Researcher: The surface this antibody Fv covers combines a helix, neighbouring strands and loops of a DUF2642 domain-containing protein from Acidobacteriota. Numbering is sequential along each chain.

Target: MEVTRALAALQPLYGKGNIEIVTQGGHRVRGIVRSMKTTQALTTPSVKVERADGEIVKIPFSSITEIINHNPPA

Starting design: VH: QITLKESGPTLVKPTQTLTLTCTFSGFSLSTIGVFISWIRQPPGKALEWLALIWWSGNTDNNPSLKSRLTVTKDTSKNQVVLTMTNMDPVDTATYYCARMLELIYDEYWGQGTLVTVSS VL: DIQMTQSPSSLSTSVGDRVTITCRASQGINRFLAWYQQKPGKAPKLLIYEASNLYSGVASRFSGSGSGTDFTFTISSLQPEDVATYFCQQDYDLNWTFGQGTKLEIK

Here is the predicted structure of the unmutated complex.
Amino acid sequence: MEVTRALAALQPLYGKGNIEIVTQGGHRVRGIVRSMKTTQALTTPSVKVERADGEIVKIPFSSITEIINHNPPA
Amino acid sequence: QITLKESGPTLVKPTQTLTLTCTFSGFSLSTIGVFISWIRQPPGKALEWLALIWWSGNTDNNPSLKSRLTVTKDTSKNQVVLTMTNMDPVDTATYYCARMLELIYDEYWGQGTLVTVSS
Amino acid sequence: DIQMTQSPSSLSTSVGDRVTITCRASQGINRFLAWYQQKPGKAPKLLIYEASNLYSGVASRFSGSGSGTDFTFTISSLQPEDVATYFCQQDYDLNWTFGQGTKLEIK
């Protein structure tokens, strides 16, 4: 997923649980979307997902194929 | 060079509405991913987050102040406006606007403006 | 709201000394904690993000550690220009909240 498209989709989801990130190859990570703070130009743009056990999974934007919000509508 | 500067009244009477303007340069709030926060600091006390406004125009407000706060933007003027109603002496503080650290966007703060709420 | 409790409230020490400041969150915040420096009359300056990551352009004598509820900020060798107030901030959830600060002075 392209960087600006990923930012647009992920920023409204910061701090929200029940978000699922689908990657290339069909891998899935479900949890809470966390902020993506970094200042290093060589750092690959990535989202952090906090899983239910507290593990942080770092997912490169380039590997994201789908972002699914499992929360009920507001 | 990225800069932010707060402007508005330095003295406000109790019950009046405060309007502060954040004028920035070196970036645009139409750039995807950018957001600006308002943060205040009473003299000698901790910082308090007030609100933020995203590049999309969406806002988030401190829930303890949400009924008193409105944040708007004017992208063509590179401005963000904070409106805070029903000012009280406890609202006396230095008010900052800041572009917060986000992925590829570095963090920048204005110098702050002291707002005194007094009869 | 997540309360941030910081200690000590003030500290006076000598140039070259190691400085340690602690911050405790009222609930688990994982590693989503920042450390700021603020000099009188100036805006805060970000030093550390996500508990231990040094912000761009910040001197390597500054460091942070911790996870969950207990966090530590360290200056390995105090310099004269490090006289300031230091405070933590959680960015785990909105409402973002800040510690009340530690005033650092040189003897």

Modeller: All structures and binding outcomes here are computational estimates, and none has been measured.

Researcher: Light Phe32 rests on target Arg34 and Ile56, and light Tyr55 on target Thr39. What does light Phe32→Ser/Tyr55→Phe do to affinity?

Modeller: It sharply reduces predicted affinity, leaving no reliable pose. Losing the ring at light 32 may remove important packing, but the edits' effects can't be separated.

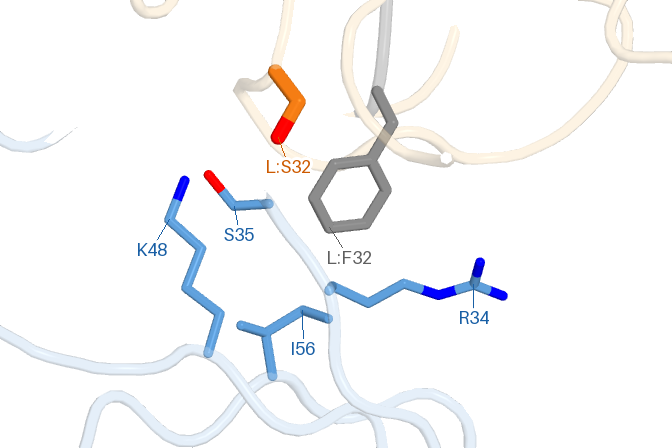
Light Phe32→Ser beside target Arg34, Lys48 and Ile56, with the old side chain gray, the new orange and target residues blue. These views use one predicted model apiece and draw its polar contacts as dashes; only those that persist from model to model count as bonds in the text.

Researcher: Heavy Trp54 lies against target Gln11 and Tyr14. Would Trp54→Thr help or hurt?

Modeller: It is predicted to help, and carries forward. Threonine still touches target Gln11, whose hydrogen bonds to heavy Gly33 and Trp55 give way to bonds with heavy Asn58 and Asp60. A smaller residue may let the helix settle differently.

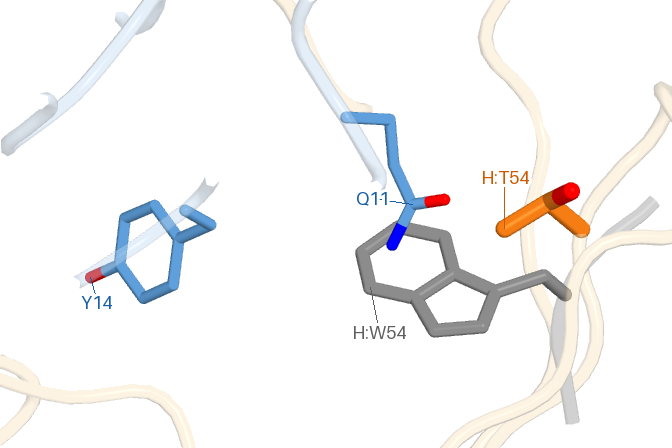
Heavy Trp54→Thr beside target Gln11 and Tyr14.

Researcher: Heavy Leu101 now makes a backbone hydrogen bond to target Lys37. Should Leu101→Val bind less well than the best design so far?

Modeller: Yes, much weaker binding is expected, with no dependable pose. Valine could make the same backbone bond, so perhaps leucine's side chain shapes the loop.

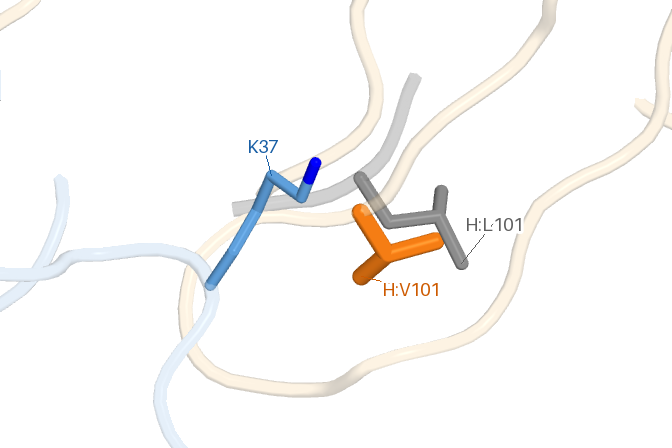
Heavy Leu101→Val beside target Lys37.

Researcher: Light Arg31 sits near target Lys48. Tell me if Arg31→Phe compromises binding.

Modeller: It strengthens predicted binding and is kept. The ring packs against target Lys48 and Ile56, probably replacing repulsion between positive charges with nonpolar contact.

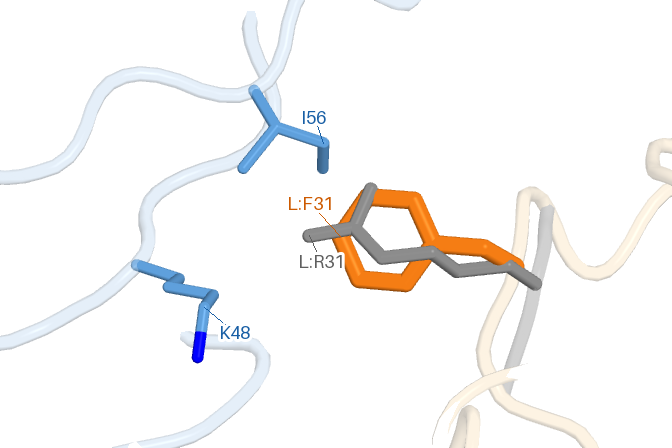
Light Arg31→Phe beside target Lys48 and Ile56.

Researcher: Heavy Leu101 bonds to target Lys37, while heavy Leu103 contacts target Leu7, Pro45 and Phe61 and pairs backbones with target Thr38. How does heavy Leu101→Gly/Leu103→Ile affect affinity?

Modeller: Computed affinity falls steeply. Isoleucine keeps the hydrophobic contacts, but both positions lose their backbone bonds. Glycine's flexibility, isoleucine's branching or both may distort the loop.

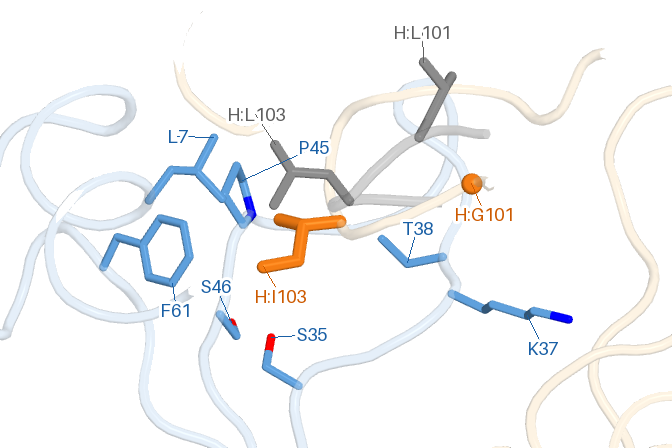
Heavy Leu101→Gly/Leu103→Ile beside target Leu7, Lys37, Thr38, Pro45 and Phe61.

Researcher: Heavy Glu102 leans on target Leu7 and Gln11. Does Glu102→Asp help or hurt?

Modeller: It hurts badly in the prediction. Aspartate hydrogen-bonds to target Gln11 and Tyr14, but the pose shifts, and heavy Asn58 and Asp60 lose their bonds to that glutamine. The shorter side chain may pull the interface out of alignment.

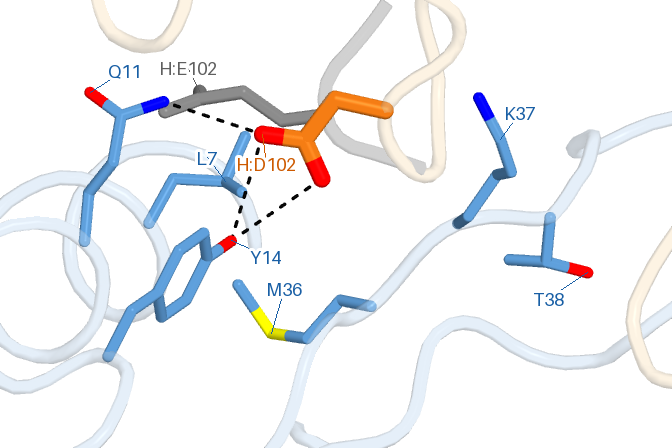
Heavy Glu102→Asp beside target Leu7, Gln11 and Tyr14.

Researcher: Light Tyr92 packs against and hydrogen-bonds to target Arg34 and Glu50, and heavy Leu101 holds target Lys37. Would you anticipate weaker binding from heavy Leu101→Thr/light Tyr92→Phe?

Modeller: Yes, far weaker binding is anticipated, and the candidate's placement is uncertain. Phenylalanine lacks the bonding hydroxyl, and threonine branches near the backbone like valine. Either could be responsible.

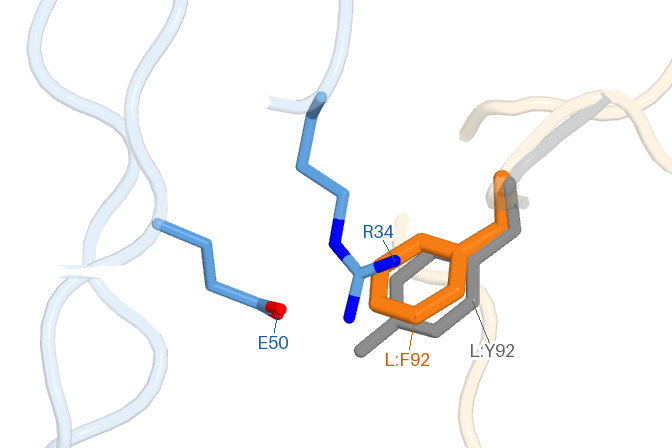
Light Tyr92→Phe, overlaid on the earlier design's pose, beside target Arg34 and Glu50.

Researcher: Back at heavy Glu102, against target Leu7 and Gln11, does Glu102→Lys compromise binding?

Modeller: Yes, modelled binding is severely compromised, with no convincing pose. Taken with the aspartate result, this suggests that both glutamate's length and its charge matter.

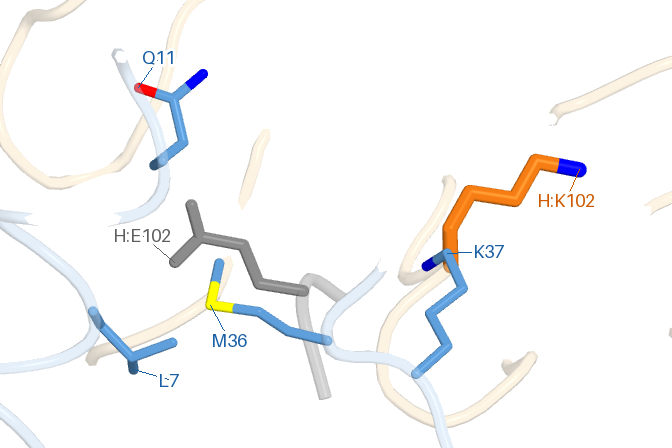
Heavy Glu102→Lys, overlaid on the earlier design's pose, beside target Leu7, Gln11 and Lys37.

Researcher: Light Phe31 covers target Lys48 and Ile56. What does Phe31→Gly do to affinity?

Modeller: It greatly lowers predicted affinity. Glycine makes no consistent target contact, suggesting that the ring contributes packing beyond simply removing arginine's charge.

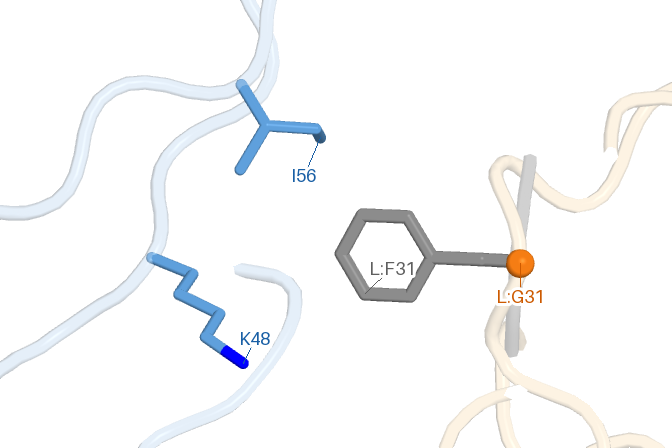
Light Phe31→Gly beside target Lys48 and Ile56.

Researcher: Heavy Glu102 meets target Leu7 and Gln11, and light Tyr92 meets target Arg34 and Glu50. Would heavy Glu102→Asp/light Tyr92→Arg help or hurt?

Modeller: It is expected to hurt greatly, and no clear pose emerges. The new arginine might repel target Arg34, but aspartate alone is already damaging, so arginine's share is unknown.

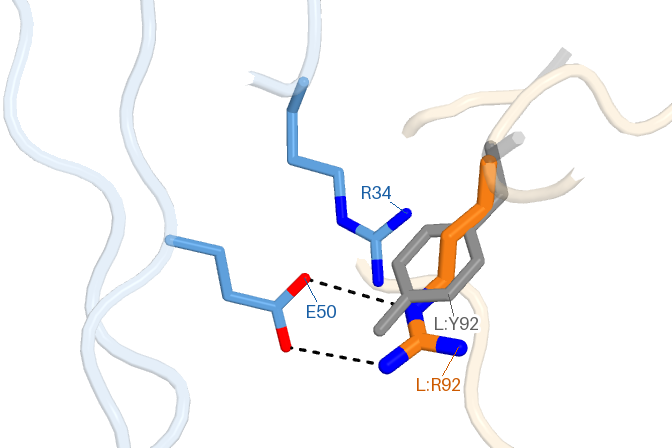
Light Tyr92→Arg beside target Arg34 and Glu50.

Researcher: Light Trp96 only grazes target Tyr14. Should Trp96→Met bind less well than the best design so far?

Modeller: Yes, far less well in the prediction, without a trustworthy pose. So faint a contact doesn't explain that. The tryptophan may brace the loops where the heavy and light chains meet.

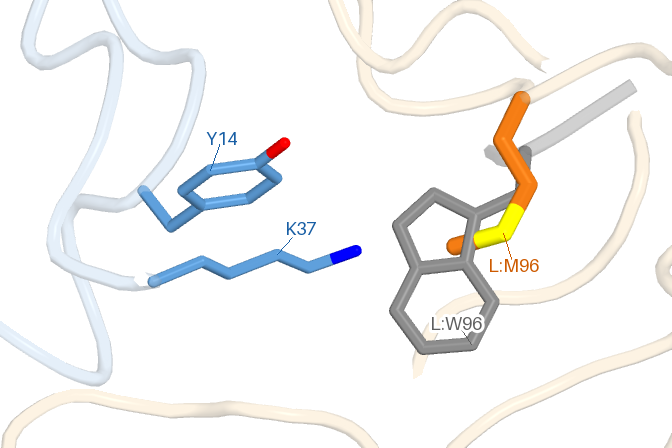
Light Trp96→Met beside target Tyr14 and Lys37.

Researcher: Heavy Tyr105 lies along target Lys37. Tell me if Tyr105→Lys compromises binding.

Modeller: Yes, predicted binding suffers greatly. Lysine keeps that contact, but hydrogen bonds disappear between heavy Ile104 and target Lys37, and between heavy Asp60 and target Gln11. A ring probably supports the target's lysine better than another flexible, positive side chain.

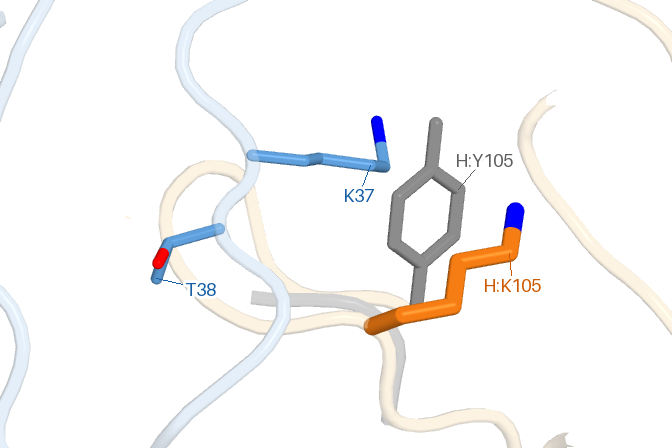
Heavy Tyr105→Lys beside target Lys37 and Thr38.

Researcher: Heavy Ile104 makes that bond to target Lys37 through its backbone. What happens to affinity with Ile104→Ser?

Modeller: Computed affinity drops sharply. Serine loses the bond and scarcely reaches the lysine. Isoleucine's bulk may be what holds the backbone in position.

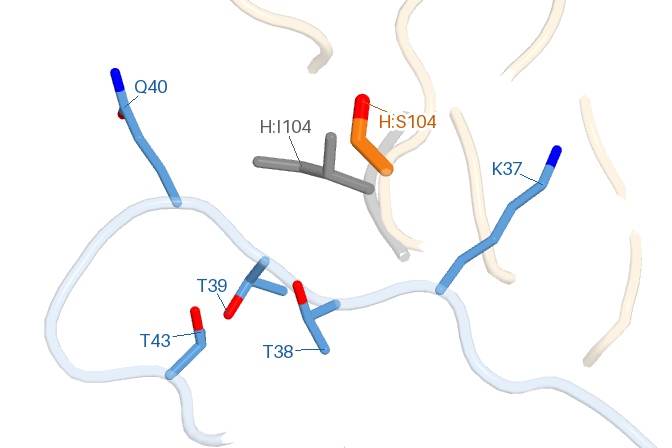
Heavy Ile104→Ser beside target Lys37, Thr38 and Thr39.

Researcher: Heavy Asn58 hydrogen-bonds to target Gln11, and light Asp93 brushes target Tyr14 and Arg34. Would heavy Asn58→Tyr/light Asp93→Glu help or hurt?

Modeller: The pair helps predicted binding, and both edits stay. Tyrosine packs against target Gln11 and Pro12, while the glutamate remains peripheral. Target Lys37 gains a backbone bond with heavy Glu102 and loses its bond with heavy Ile104. The ring's packing is a plausible cause, though neither edit appears alone.

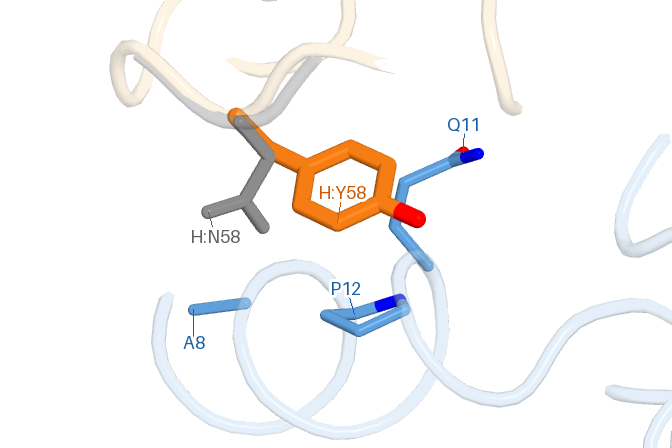
Heavy Asn58→Tyr beside target Ala8, Gln11 and Pro12.

Researcher: Light Asn30 hydrogen-bonds to target Glu50 and Gly54 and touches target Ile56, while light Trp96 now bonds to target Tyr14. Would you anticipate weaker binding from light Asn30→Ala/Trp96→Val?

Modeller: Yes, much weaker binding is anticipated, with the pose unresolved. Neither new side chain can form those hydrogen bonds, and either loss could matter.

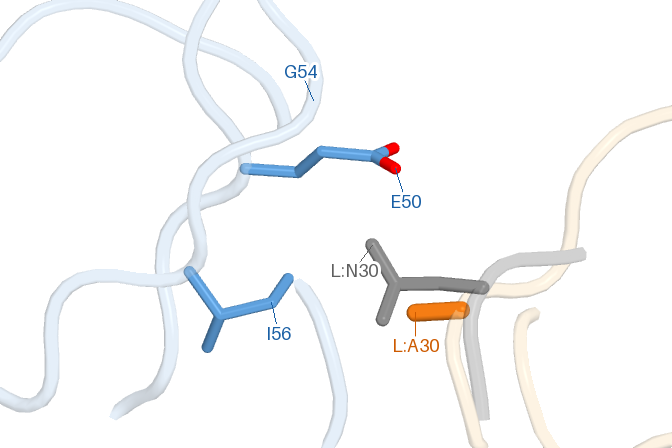
Light Asn30→Ala, overlaid on the earlier design's pose, beside target Glu50, Gly54 and Ile56.

Researcher: Heavy Tyr105 now contacts target Lys37 and Thr38. Does Tyr105→Glu compromise binding?

Modeller: Yes, severely in the prediction, and the candidate can't be placed reliably. Both charges fare poorly here, so aromatic packing seems more valuable than a possible salt bridge.

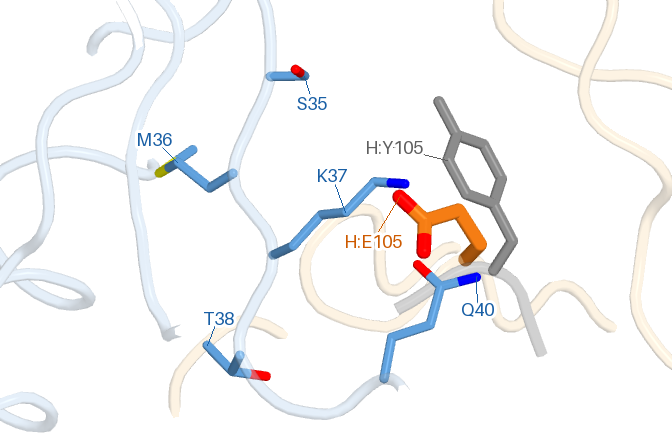
Heavy Tyr105→Glu beside target Lys37 and Thr38.

Researcher: Which candidate ranks highest overall?

Modeller: The one carrying heavy Trp54→Thr/Asn58→Tyr and light Arg31→Phe/Asp93→Glu. It is predicted to bind far better than the start, with a confidently modelled interface.

Its sequence: VH: QITLKESGPTLVKPTQTLTLTCTFSGFSLSTIGVFISWIRQPPGKALEWLALITWSGYTDNNPSLKSRLTVTKDTSKNQVVLTMTNMDPVDTATYYCARMLELIYDEYWGQGTLVTVSS VL: DIQMTQSPSSLSTSVGDRVTITCRASQGINFFLAWYQQKPGKAPKLLIYEASNLYSGVASRFSGSGSGTDFTFTISSLQPEDVATYFCQQDYELNWTFGQGTKLEIK

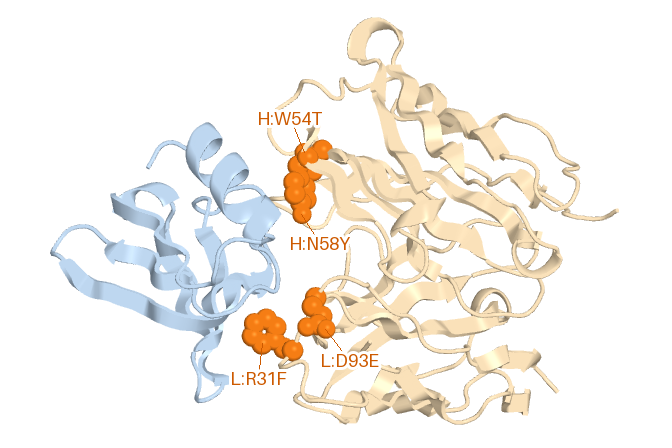
The whole final complex, with the target pale blue, the binder pale orange and side chains that differ from the start as orange spheres.

Researcher: What does this target want from a binder?

Modeller: The predictions favor a heavy-chain loop that pairs backbones with target Lys37 and Thr38. Heavy Leu103 covers the hydrophobic patch of target Leu7, Pro45 and Phe61, heavy Glu102 reaches the helix, and heavy Tyr105 supplies a ring against the lysine. Heavy Leu101 and Ile104 probably hold that shape.

Near target Gln11, they favor a small residue at heavy 54 and, less certainly, an aromatic at heavy 58. Over the strands, they favor rings at light 31 and probably light 32, with light Asn30 and Tyr92 hydrogen-bonding to target Glu50.

They argue against a positive charge facing target Lys48, either charge at heavy 105, and shortening or reversing the charge of heavy Glu102. They also discourage trimming heavy Leu101, heavy Ile104 or light Trp96, whose side chains seem to matter more than their target contacts suggest.